Biochemist: The target is a glycosyltransferase family 1 protein from Glycomyces, with the sequence: MTVLFVAPKSAWRRALAAETRAAADAGHRVRLLAEEHPDWELTPLDERVEVAWTGASEIRAPEPTFVAIVLRRIPLAILRRLGRGPLRGLPSWWRRTVLGPITRRRWPQTQALREAHRRAAVEAVLAEGDFDWLVLHEPQAVELSAAALPALLEARPDLVTTFSFETRAEAARA

The starting binder is: MSEALREFIRDHPELFERFIESMARRHEGTPGLRVLDRWMLDLIRDARRDDDPLYERLVDLDERYIARALEELDAA

Structural biologist: Every structure and every gain or loss discussed here is computed rather than measured.

Biochemist: Does His12→Tyr + His27→Phe in the binder push affinity up or down?

Structural biologist: Up, the predictions say, so this mutant becomes the reference for comparison. In a binder loop, Tyr12 rests against the target's Pro150 and Leu153, which histidine only grazed. Phe27, in the binder's second helix, keeps the contact with the target's Trp12. Both greasier rings plausibly suit these nonpolar partners, though their contributions can't be separated here.

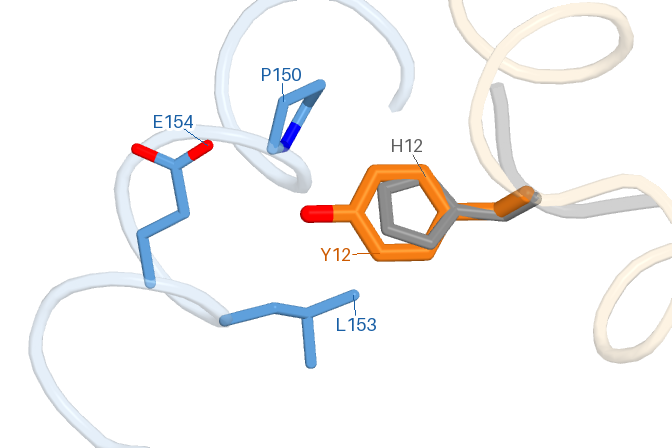
His12→Tyr near the target's Pro150 and Leu153, with the old side chain gray, the new one orange and target residues blue. Here and below, any dashes link polar atoms that lie close in one sampled model; the discussion ignores those that don't recur across predictions.

Biochemist: Is binding lower or higher after Ser22→His?

Structural biologist: Much lower, as modelled, so the reference stands. This second-helix position still touches the target's Phe163 and gains a hydrogen bond to its Ser164, but the binder's Arg26 loses one to the target's His137 backbone. The larger ring may disturb its neighbours.

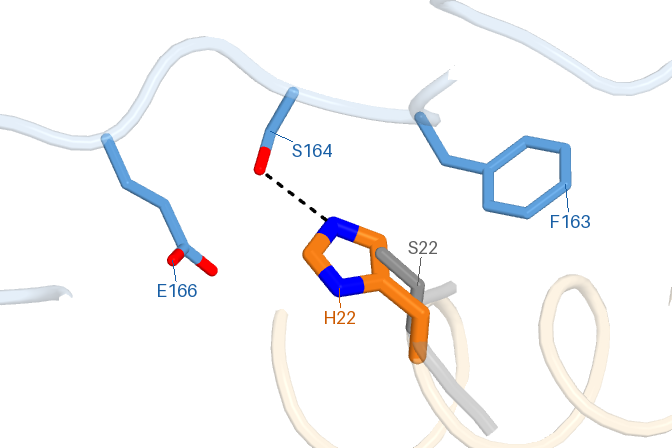
Ser22→His beside the target's Phe163 and Ser164.

Biochemist: Should I expect Arg18→Met to leave binding intact, or change it?

Structural biologist: Expect a change for the worse, so Arg18 stays. From the second helix, arginine hydrogen-bonds to the target's Thr161 backbone. Methionine can't replace that bond and only brushes the target's Phe163, which probably explains the loss.

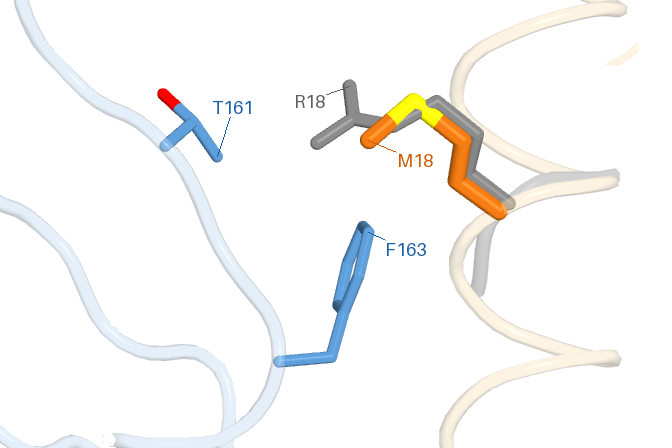
Arg18→Met with the target's Thr161 and Phe163.

Biochemist: How would Phe19→Asn change the interaction?

Structural biologist: It is predicted to weaken it greatly, leaving no reliable bound structure, and is dropped. The binder's Phe19 nestles among the target's Glu138, Pro139, Val142 and Phe163. Small, polar asparagine presumably can't fill that largely hydrophobic site.

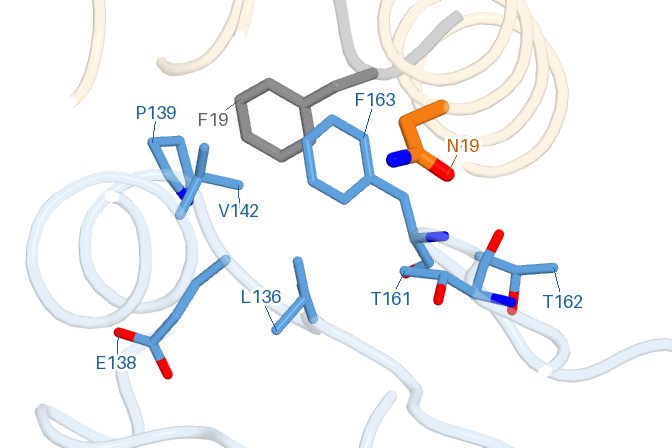
Phe19→Asn amid the target's Glu138, Pro139, Val142 and Phe163.

Biochemist: Does Arg18→Met + Ser22→His + Met23→Gln reduce affinity?

Structural biologist: No, it raises predicted affinity, and all three enter the reference. Met23 lay against the target's Phe163; Gln23 reaches the target's Trp12 and hydrogen-bonds to the backbone of its His137 and Phe163. His22 bonds to the target's Ser164, while Met18 again contributes little contact. The binder's Phe27 also gains the target's Ala15, and its Gly32 makes a backbone hydrogen bond to the target's Trp12, though binder residues 8 and 12 give up some packing.

Met18 and His22 were each unfavorable alone, so context matters. Glutamine's amide may anchor the helix in a way that accommodates them, but it isn't tested by itself.

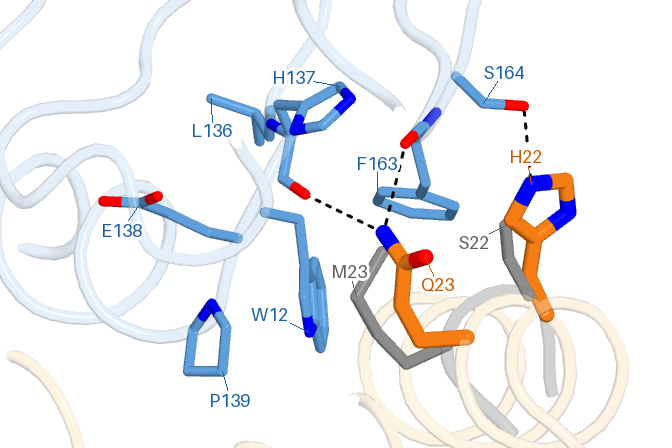
Met23→Gln + Ser22→His with the target's Trp12, His137, Phe163 and Ser164.

Biochemist: Rate Phe27→His as a modification to binding.

Structural biologist: Very harmful, by prediction, so Phe27 stays. Histidine still meets the target's Trp12 but loses its Ala15. This lone reversal suggests that the patch prefers a larger, nonpolar ring.

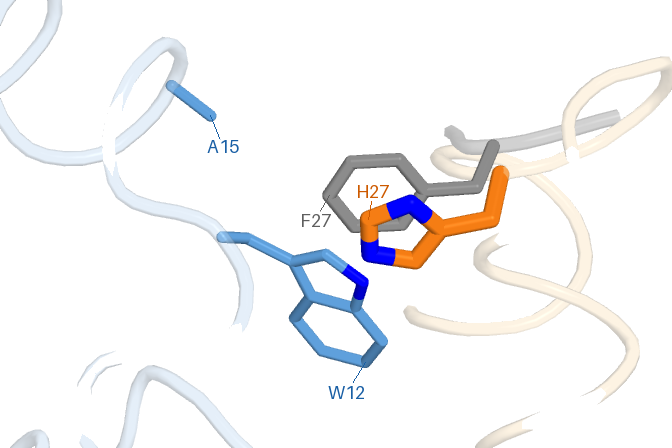
Phe27→His next to the target's Trp12 and Ala15.

Biochemist: Does Leu36→Asp push affinity up or down?

Structural biologist: Sharply down in the calculation, with no dependable pose, so it is discarded. Leu36, in the binder's third helix, only skims the target's Trp12 and Pro139, so lost contact explains little. Placing a charge in those nonpolar surroundings may be the real cost.

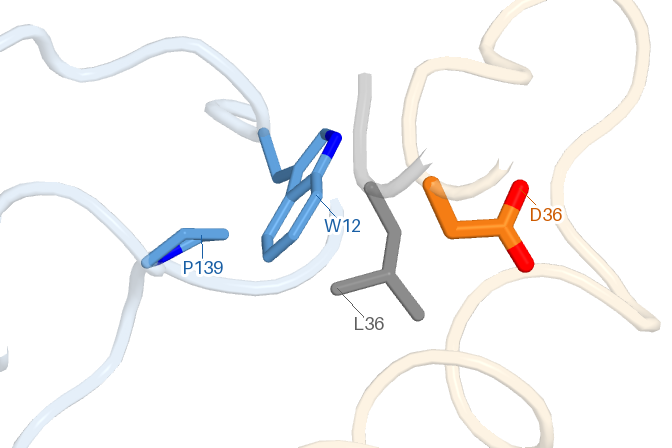
Leu36→Asp near the target's Trp12 and Pro139.

Biochemist: Is binding lower or higher after Leu15→Met + Phe19→Val + Gln23→Val?

Structural biologist: Predicted binding is far lower, the complex can't be placed with confidence, and the reference holds. All three second-helix residues contacted the target's Phe163. Valine likely underfills the Phe19 site and cannot make Gln23's side-chain hydrogen bonds, but no single substitution can be blamed.

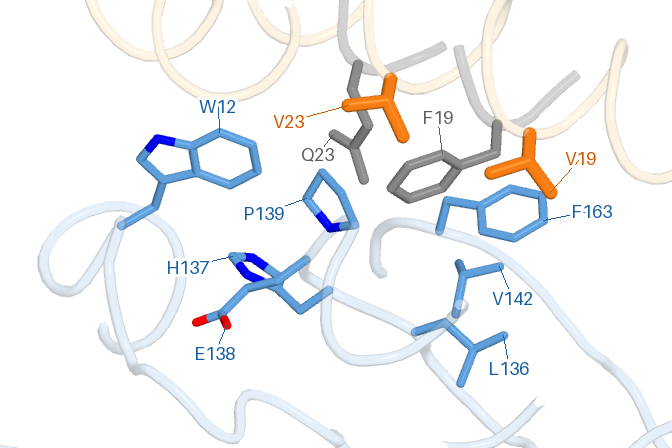
Phe19→Val + Gln23→Val with the target's Trp12, His137, Val142 and Phe163.

Biochemist: Should I expect Ala4→Val + Phe8→Thr + Phe19→Val to leave binding intact?

Structural biologist: No, expect it to be much worse, without a trustworthy pose; none is kept. In the binder's first helix, Ala4 sits against the target's Ala146 and Ala147, and Phe8 covers its Ala146, Leu149 and Pro150. Removing both the Phe8 and Phe19 rings probably strips away too much hydrophobic surface.

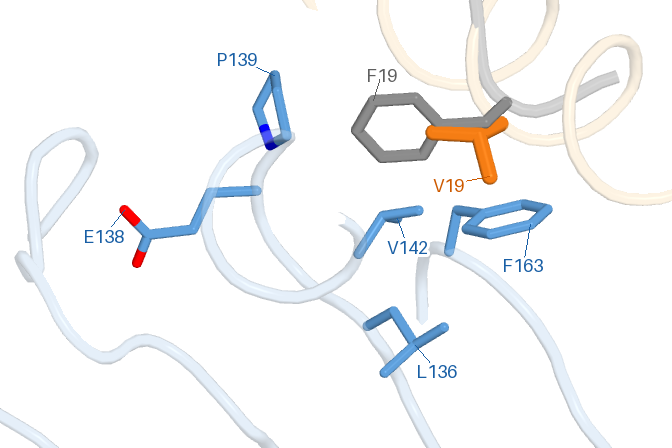
Phe19→Val among the target's Pro139, Val142 and Phe163.

Biochemist: How would Leu15→Met alone change the interaction?

Structural biologist: It is predicted to strengthen it, and joins the reference. Leucine touched only the target's Phe163, whereas the longer, flexible methionine also reaches its Leu153 and Thr161. The binder's Tyr12 regains the target's Leu153 too. That points to the valines as the trouble in the earlier mutant carrying Met15.

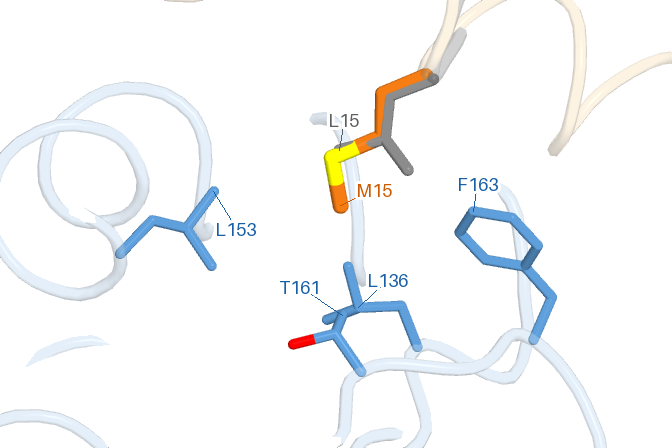
Leu15→Met with the target's Leu153, Thr161 and Phe163.

Biochemist: Does Arg26→Asn + Phe27→Gln reduce affinity?

Structural biologist: Yes, greatly, in the prediction, so neither is adopted. The binder's Arg26 forms a salt bridge with the target's Glu19, which short, neutral asparagine loses. Gln27 hydrogen-bonds to the target's Trp12 but no longer reaches its Ala15. New contacts from the binder's Glu28 to the target's Arg14 and Ala15 apparently don't compensate.

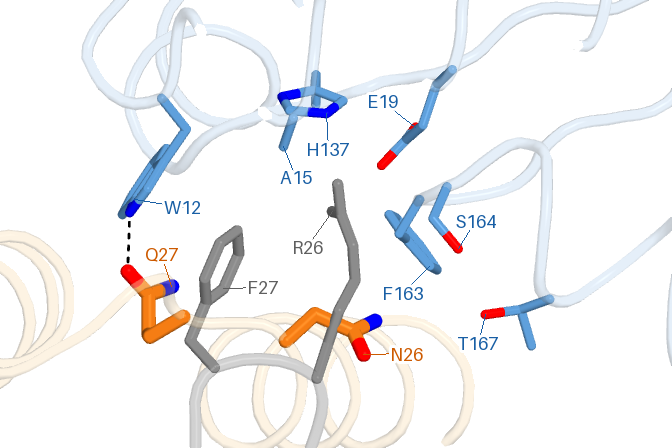
Arg26→Asn + Phe27→Gln with the target's Trp12, Ala15, Glu19 and Ser164.

Biochemist: Rate Leu5→Phe + Arg26→Lys.

Structural biologist: Strongly harmful, as computed, leaving the reference unchanged. Phe5, in the first helix, adds the target's Val142 to its contacts with Glu143 and Ala146. Lys26 trades the salt bridge for hydrogen bonds to the target's His137 and Phe163 backbone, while the binder's Gln23 loses its hold on the target's Phe163 and Trp12. Lysine may compete with glutamine for that backbone.

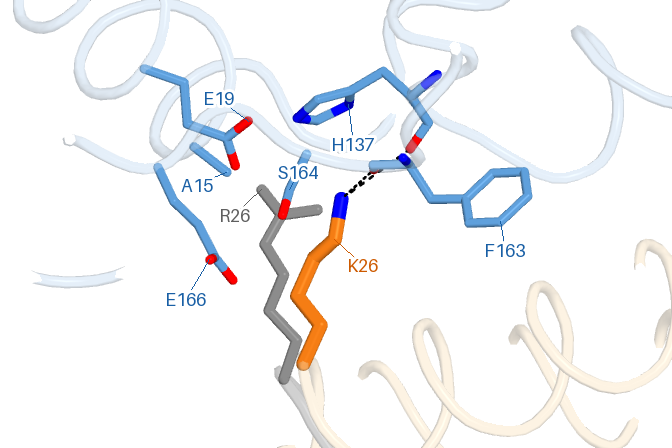
Arg26→Lys near the target's Glu19, His137 and Phe163.

Biochemist: Does Met18→Asp + Gln23→Arg + Leu36→Val push affinity up or down?

Structural biologist: Far down, according to the model, so all three are set aside. Asp18 remains peripheral, and Val36 touches the target's Trp12 as leucine now does. Arg23 keeps the backbone hydrogen bonds but loses that tryptophan, and the binder's Arg26, Phe27 and Gly32 each shed contact. Those bonds alone seem insufficient without the surrounding fit.

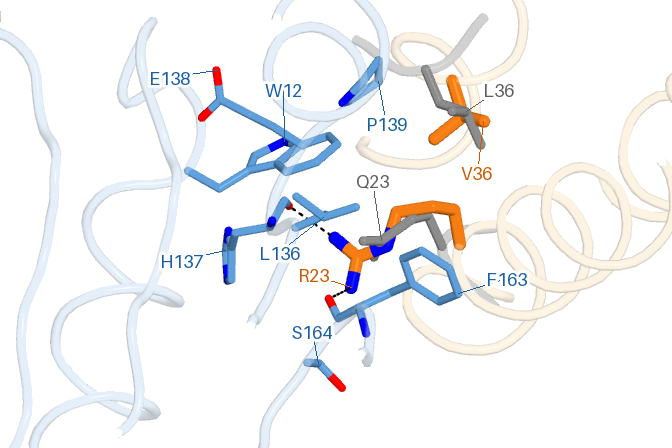
Gln23→Arg + Leu36→Val with the target's Trp12, His137 and Phe163.

Biochemist: Is binding lower or higher after Tyr12→His + Arg26→Lys + Leu36→Ile?

Structural biologist: Much lower by prediction, and the reference remains. The binder's His12 scarcely reaches the target's Pro150 and Leu153, and Ile36 shifts from the target's Trp12 to its Pro139. Lys26 keeps the salt bridge this time, but again bonds to the target's Phe163 backbone while Gln23 loses its contacts. Positive charge may not be all that arginine provides.

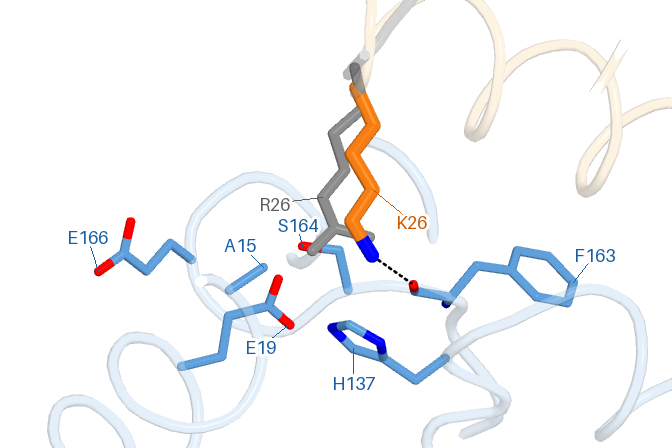
Arg26→Lys with the target's Glu19, His137 and Phe163.

Biochemist: Should I expect Tyr12→Asp + Phe19→Pro + Trp39→Leu to leave binding intact, or change it?

Structural biologist: Expect a large change for the worse, with no credible pose, so it is rejected. Three aromatic rings go at once, including third-helix Trp39, which lies on the target's Pro139 and hydrogen-bonds to its Glu143. Proline could also distort the second helix.

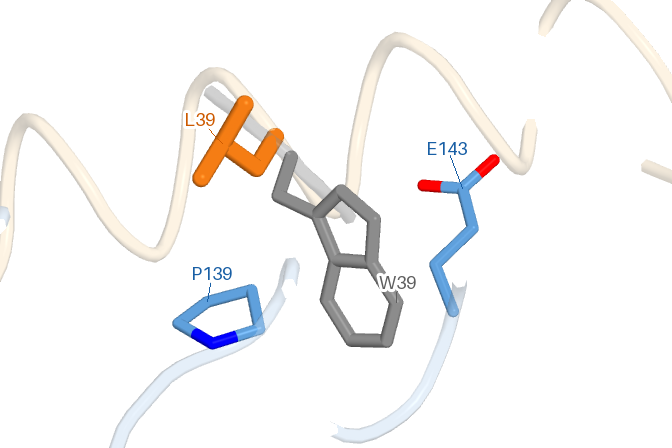
Trp39→Leu, laid onto the earlier design's pose, with the target's Pro139 and Glu143.

Biochemist: Which design comes out best overall?

Structural biologist: The one carrying His12→Tyr + Leu15→Met + Arg18→Met + Ser22→His + Met23→Gln + His27→Phe, predicted to bind far better than the start, with a confidently modelled interface: MSEALREFIRDYPEMFEMFIEHQARRFEGTPGLRVLDRWMLDLIRDARRDDDPLYERLVDLDERYIARALEELDAA

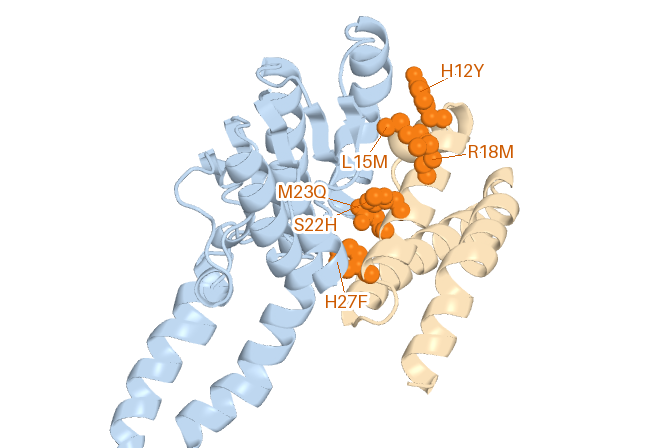
The final complex, with the target pale blue, the binder pale orange and side chains that differ from the start as orange spheres.

Biochemist: What does this target want from a binder?

Structural biologist: The predictions favor broad hydrophobic coverage. Single substitutions support the binder's Phe19 by the target's Val142 and Phe163, Met15 reaching the target's Leu153, Phe27 against the target's Trp12 and Ala15, and nonpolar Leu36 nearby. The binder's aromatic Phe8, Tyr12 and Trp39 extend that surface, though they were changed only in combinations.

They also favor, on similarly combined evidence, a polar cluster: Gln23 bonding to the target's backbone, Arg26 pairing with its Glu19, and His22 bonding to its Ser164, with His22 favored only alongside Met18 and Gln23. They argue against shrinking the binder's Phe19, making position 27 polar, putting an acid at 36, or assuming that lysine can stand in for Arg26.